Designing a minibinder against an Acetobacteraceae Rrf2 family regulator

A phenylalanine on a helix, flanked by a leucine and a lysine, marked the largely polar binding site on this Rrf2 family transcriptional regulator from Acetobacteraceae. All structures and effects below came from comparing computer predictions, and none was measured.

Target sequence: MRLTLYTDYAFRSLIYLETQKDRLVSIGEIARVYGISENHLVKVVHRLGRHGFIKTLRGRNGGLRLGKNSEDIYLGDIVRCTEDDLALVGCMRKDEEASGCILVGGCRLKQTLLKARFAFMNVLDEVTLADVTAPHERKVLMQAVQELSSEP

Starting binder, 87 residues: GEEEEDEEDEEEYYERQQKKLARERILTKQYQKEMMALWQRRERLDERRRESGGEDEEKFEELLAELNEEMERVERYYAKLFEELDQ

The two are predicted to dock like this:
Amino acid sequence: MRLTLYTDYAFRSLIYLETQKDRLVSIGEIARVYGISENHLVKVVHRLGRHGFIKTLRGRNGGLRLGKNSEDIYLGDIVRCTEDDLALVGCMRKDEEASGCILVGGCRLKQTLLKARFAFMNVLDEVTLADVTAPHERKVLMQAVQELSSEP
Amino acid sequence: GEEEEDEEDEEEYYERQQKKLARERILTKQYQKEMMALWQRRERLDERRRESGGEDEEKFEELLAELNEEMERVERYYAKLFEELDQ
């Protein structure tokens, strides 16, 4: 199983917003802090906004902030928002057309892979955005913000 | 202008999306609990079959088929519930 770059950028964007929760943040600022494509972030932020993870305030003095408390944002919910399908093999896909396997009706391989996916999601459903925004992450990101602001 | 009503609709929309995600998380745990219980039942039935040394194979095949059918029904049930959340 591999999470997409889309999900990676979603995690990074939300972590940053949590460290900067006392002010509005621009997409450009997030891109500069992480050194990543602003074009890709626009798409990610739009998705997160439509699902309520990010609130966008319009206007010249607008920006982004978290749409709810970080203690109430589970990593598993972010993944559900940003990943279309977490199937490990074809028979686990949401559409039934992918189920052409002759082993249907109690497949042991499917059972094993479902257990693996359950274990993956169990971990993410027990961890919040607040849990992964520890003092180290706050310190590093706040230092990056100061360096970007203090130089020409 | 009617743009003021759009803001209220947007906030209700965002709350609904968040409730769907939380509901999906809860359904995932329920699905896991039911499948794990069925897999444990199958494991116990497999053990009984091995202990029988080849006797009553037709009975064990019937019991396993019934259990596998129940697994398929449960998977279809939760697949439908997950699909309904997306609407």

The binder's first helix ran from target H51 and K68, past target D77 and F118, to target R108, while its second helix met the target loop at G105. Each candidate was made from and compared with the baseline, the best design so far. Residues below belong to the binder unless marked as the target's.

The first candidate, M35Y with W39Y, was predicted to boost binding greatly. M35 had only grazed target F118, whereas Y35 lay against target L114 and F118. Y39 gave up the tryptophan's contacts with that pair but kept target Q111 and K115. The tyrosines may have shared this surface better, though neither was tested alone. Both entered the baseline.

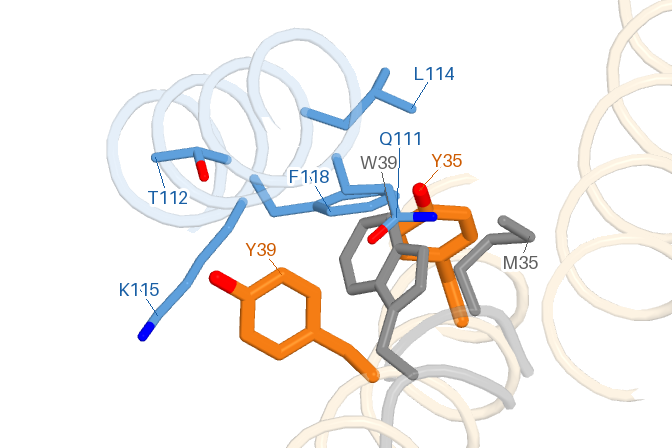
W39Y and M35Y near target Q111, L114, K115 and F118, with old side chains gray, new ones orange and target residues blue. Here and below, any dashes link polar atoms that lie close in one sampled model; the text follows the consensus of the predictions, so the two can differ.

Y13F, Y39H, R42M and E47R together were computed to be unfavorable. F13 gained fuller contact with target R50, but the smaller H39 lost target K115, and M42 lacked the arginine's hydrogen bond to target Q111. Those losses may have outweighed the gain. Position 47 stayed off the interface.

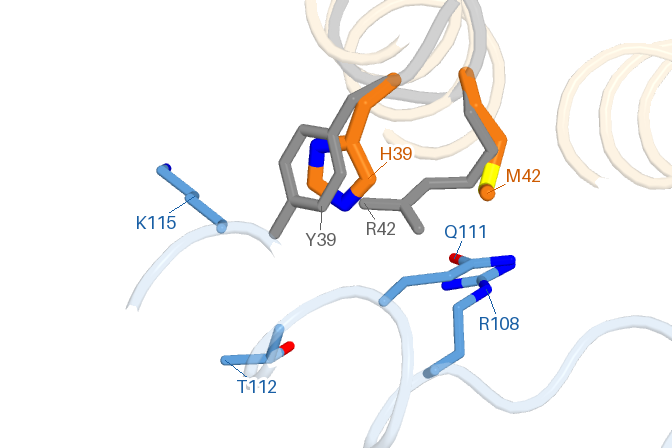
R42M and Y39H beside target R108, Q111 and K115.

Pairing Q18H with Y39F was predicted to diminish binding. Q18 had hydrogen-bonded to target K68 and the target H51 backbone. H18 bonded to the target G67 backbone instead and lost target F53. F39 kept the tyrosine's contacts and added target T112, making position 18 the likelier cause.

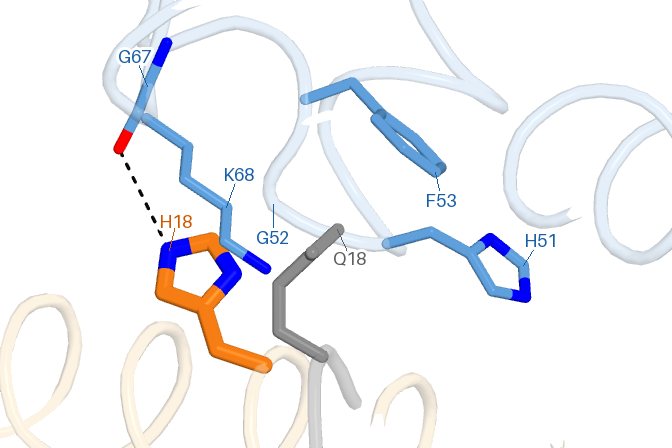
Q18H with target H51, F53, G67 and K68.

A candidate carrying E10W, Y14L, Q18W and M36E was computed to be strongly unfavorable. It lost E10's salt bridge to target R58, Y14's contact with target R50 and Q18's hydrogen bond to target K68. A new salt bridge from E36 to target K115 apparently could not compensate.

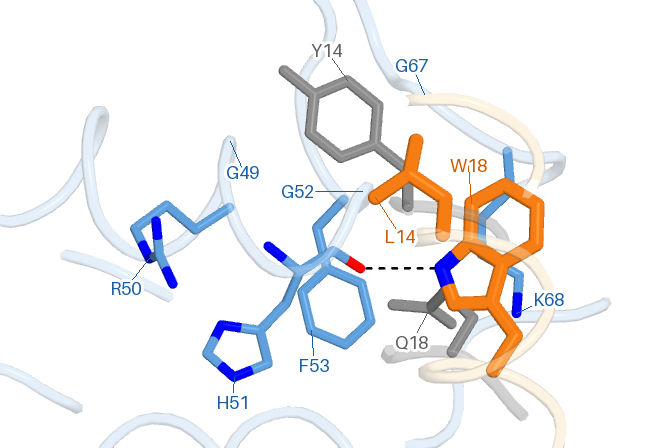
Q18W and Y14L near target R50, H51, G52 and K68.

Q18H, L21H, I26P and Y31L were predicted to diminish binding sharply. The binder shifted on the target: H21 met target H51 in place of target F53, D77 and R80, H18 lacked the glutamine's hydrogen bonds, and L31 lost target F118. Position 26 made no lasting contact, but proline there may have distorted the helix.

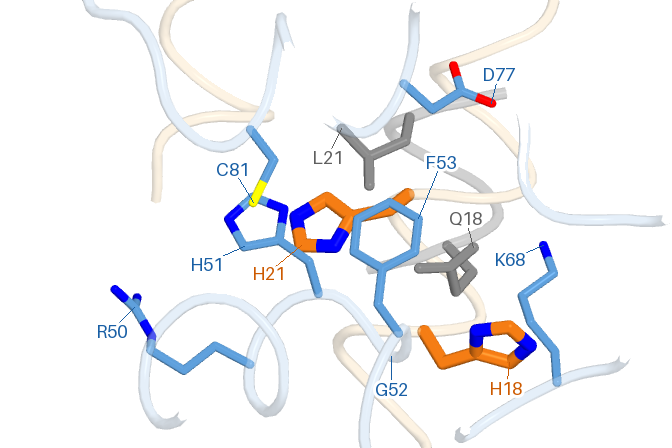
Q18H and L21H among target H51, F53, K68 and D77.

The combination of Q18D, E43M, L64I and E72L was computed to be highly unfavorable. D18 formed a salt bridge with target K68 but let go of target H51, G52 and F53. Leucine at 72 could not replace the glutamate's hydrogen bonds to the backbone of target G105 and G106. Positions 43 and 64 made little or no contact, so the lost backbone bonds offered a plausible explanation.

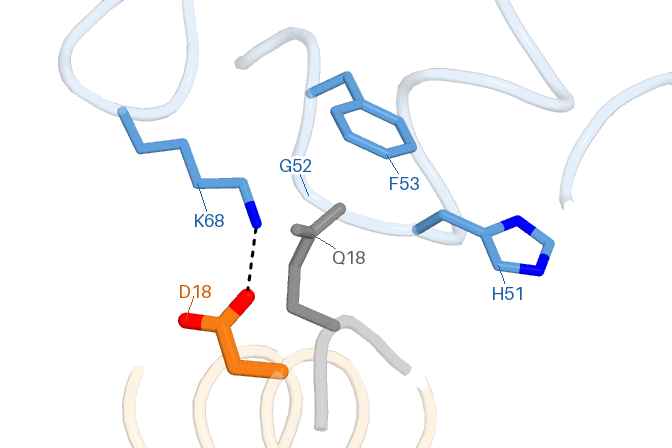
Q18D beside target H51, G52, F53 and K68.

With M36P and Q40D, predicted binding diminished greatly. P36 still touched target K115 and D40 added a salt bridge to it, but Y35 came away from target F118. Proline lacks the backbone hydrogen that a helix relies on, and it may have disturbed this stretch.

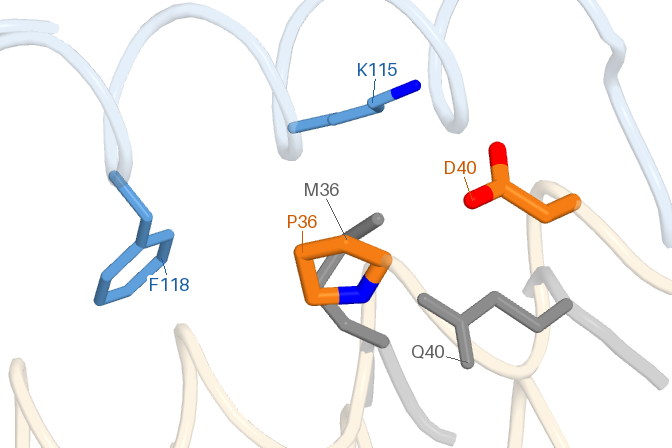
M36P and Q40D near target K115 and F118.

E11W, Y35L, D46W and L64D were computed to be very unfavorable. L35 reached target F118 but no longer target L114, and W46 replaced a salt bridge to target R108 with simple contact. Positions 11 and 64 remained marginal, although N68 and E72 lost hydrogen bonds to target Q111 and G105, respectively.

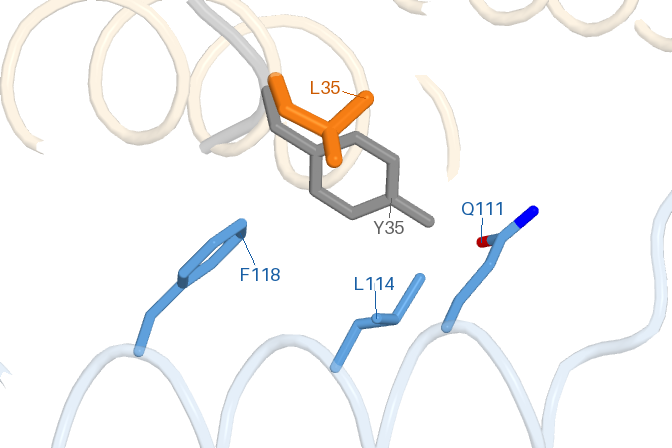
Y35L with target Q111, L114 and F118.

Combining E10D, Y14F, R25K and E72R was predicted to diminish binding. The shorter D10 lost the salt bridge to target R58, K25 lost the one to target D77, and R72 made no hydrogen bonds to the target loop. F14 kept the tyrosine's contacts, which pointed to the polar losses as the cause.

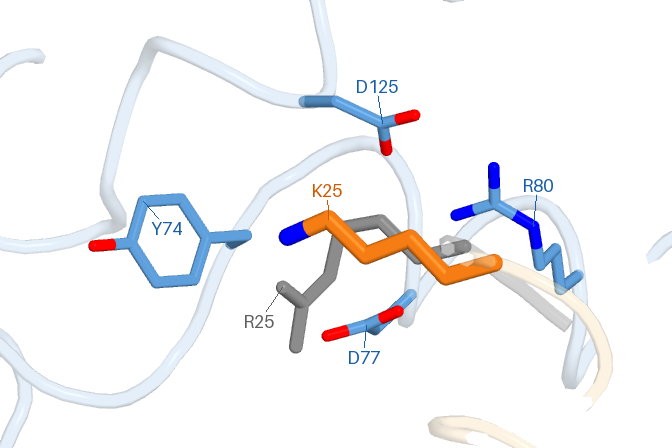
R25K among target Y74, D77, R80 and D125.

The candidate with Y13F, Q18S, L21Q and K33N was computed to be favorable. S18 kept only the hydrogen bond to target K68, while Q21 bonded to target K68 and the target H51 backbone, as leucine could not, and still touched target F53 and D77. Glutamine's role thus seemed to move one helical turn along, perhaps with serine making room. F13 settled against target R50, and N33 stayed off the interface. All these mutations joined the baseline.

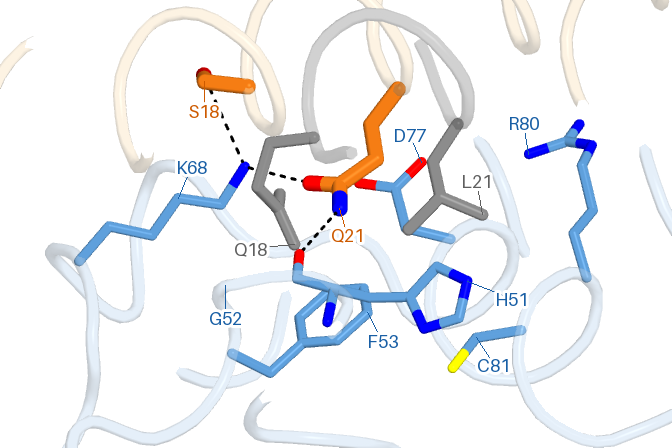
L21Q and Q18S near target H51, F53, K68 and D77.

On this baseline, Q17W with K29Q was predicted to diminish binding severely. W17 added contact and a backbone hydrogen bond with target R50, while Q29 lost the lysine's hydrogen bond to target N122. That loss or the tryptophan's bulk may have mattered, but the contacts did not explain so large a drop.

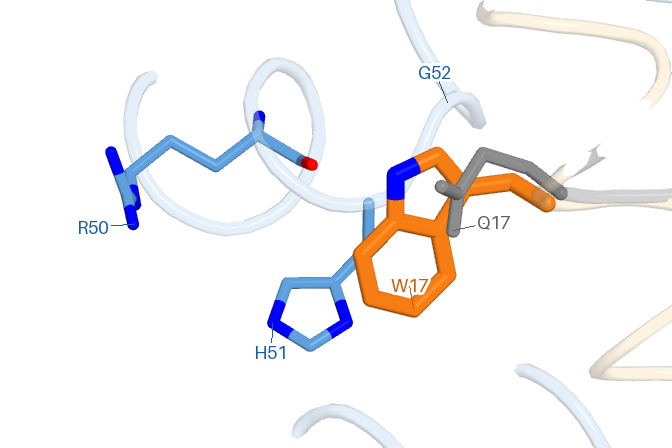
Q17W beside target R50, H51 and G52.

Y31L, Y39H, R44A and E75L were computed to be unfavorable as a set. Histidine at 39 again fell short of target K115, and L75 kept target L114 but forfeited the salt bridge to target K110. L31 still touched target F118, and position 44 had no stable partner before or after.

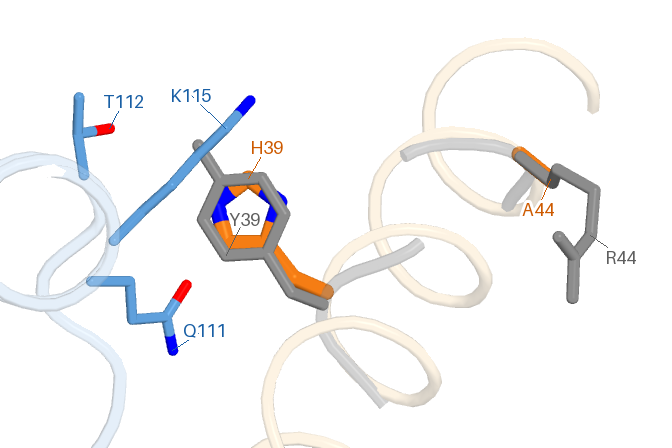
Y39H and R44A with target Q111, T112 and K115.

Y14F, R25I, D46N and L64E were predicted to diminish binding drastically. The binder could not be placed reliably, so its new contacts were unknown. R25 and D46 had formed salt bridges with target D77 and R108, and removing both charges may have loosened widely separated anchors.

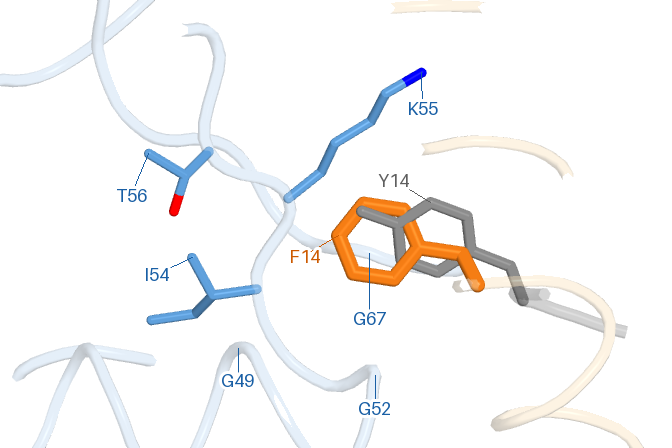
Y14F near target G52, K55 and G67.

The set F13L, Y14W, Q17R and M36F was computed to be strongly unfavorable. L13 lost target R50, W14 lost target K55, and R17 traded target G52 for target R50, bringing positive charge near another arginine. F36 kept the methionine's partners, suggesting that the trouble lay early in the helix.

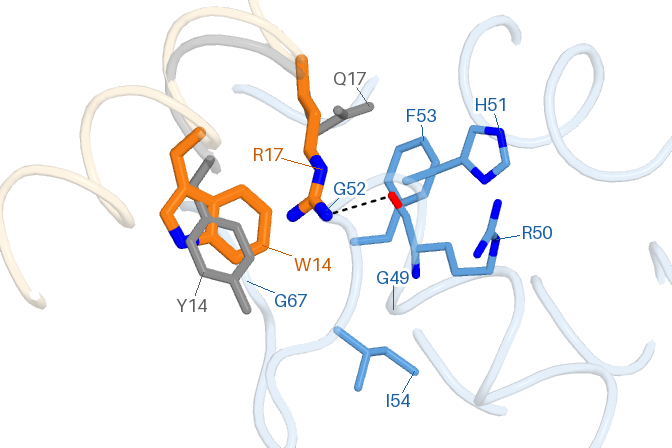
Y14W and Q17R among target R50, H51, G52 and G67.

E10S with Y39F left predicted binding about the same, and the baseline was kept. S10 dropped the salt bridge that E10 now made with target K55, while F39 retained target Q111 and K115. Neither that bridge nor the tyrosine hydroxyl seemed essential, unless their effects cancelled.

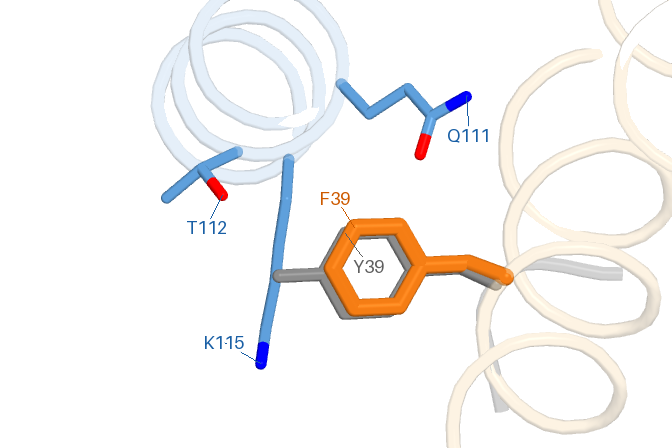
Y39F beside target Q111, T112 and K115.

E10Q, F13Y, Q32N and R42F were computed to be highly unfavorable. F42 removed a close approach of positive charges at target R108 but lost the hydrogen bond to target Q111, and R49 now sat near target R108 instead. Q10 lost the salt bridge to target K55, Y13 added a bond to the target R50 backbone, and N32 still met target F118. Position 42 was a plausible but unproven cause.

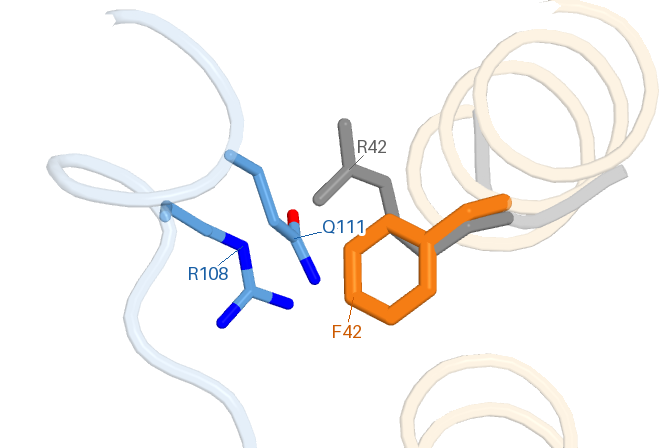
R42F with target R108 and Q111.

The best design overall carried Y13F, Q18S, L21Q, K33N, M35Y and W39Y. Its interface was modelled with confidence, and it was predicted to bind far better than the starting binder.

Final sequence: GEEEEDEEDEEEFYERQSKKQARERILTKQYQNEYMALYQRRERLDERRRESGGEDEEKFEELLAELNEEMERVERYYAKLFEELDQ

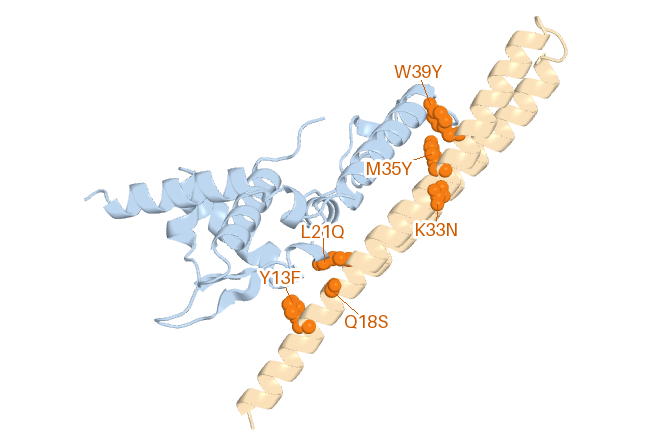
The whole final complex, with the target pale blue, the binder pale orange and side chains that differ from the start as orange spheres.

For this target, the predictions favored a long helix with an aromatic patch between polar anchors, although mutations always came in groups and individual roles remained inferences. Tyrosine at 35 covered target L114 and F118, with Y31 and M36 also around that phenylalanine, and tyrosine or phenylalanine at 39 spanned target Q111 and K115. Near target H51 and K68, they favored a hydrogen-bonding glutamine, best placed at 21 with a small serine at 18 and an aromatic ring at 13. They also favored keeping R25, D46 and E75 opposite target D77, R108 and K110, and keeping K29 and R42 as hydrogen-bond donors to target N122 and Q111. The changes to avoid, on these predictions, were proline within the first helix, bulkier residues at 17 or 18, histidine at 39, and nonpolar replacements for the polar anchors.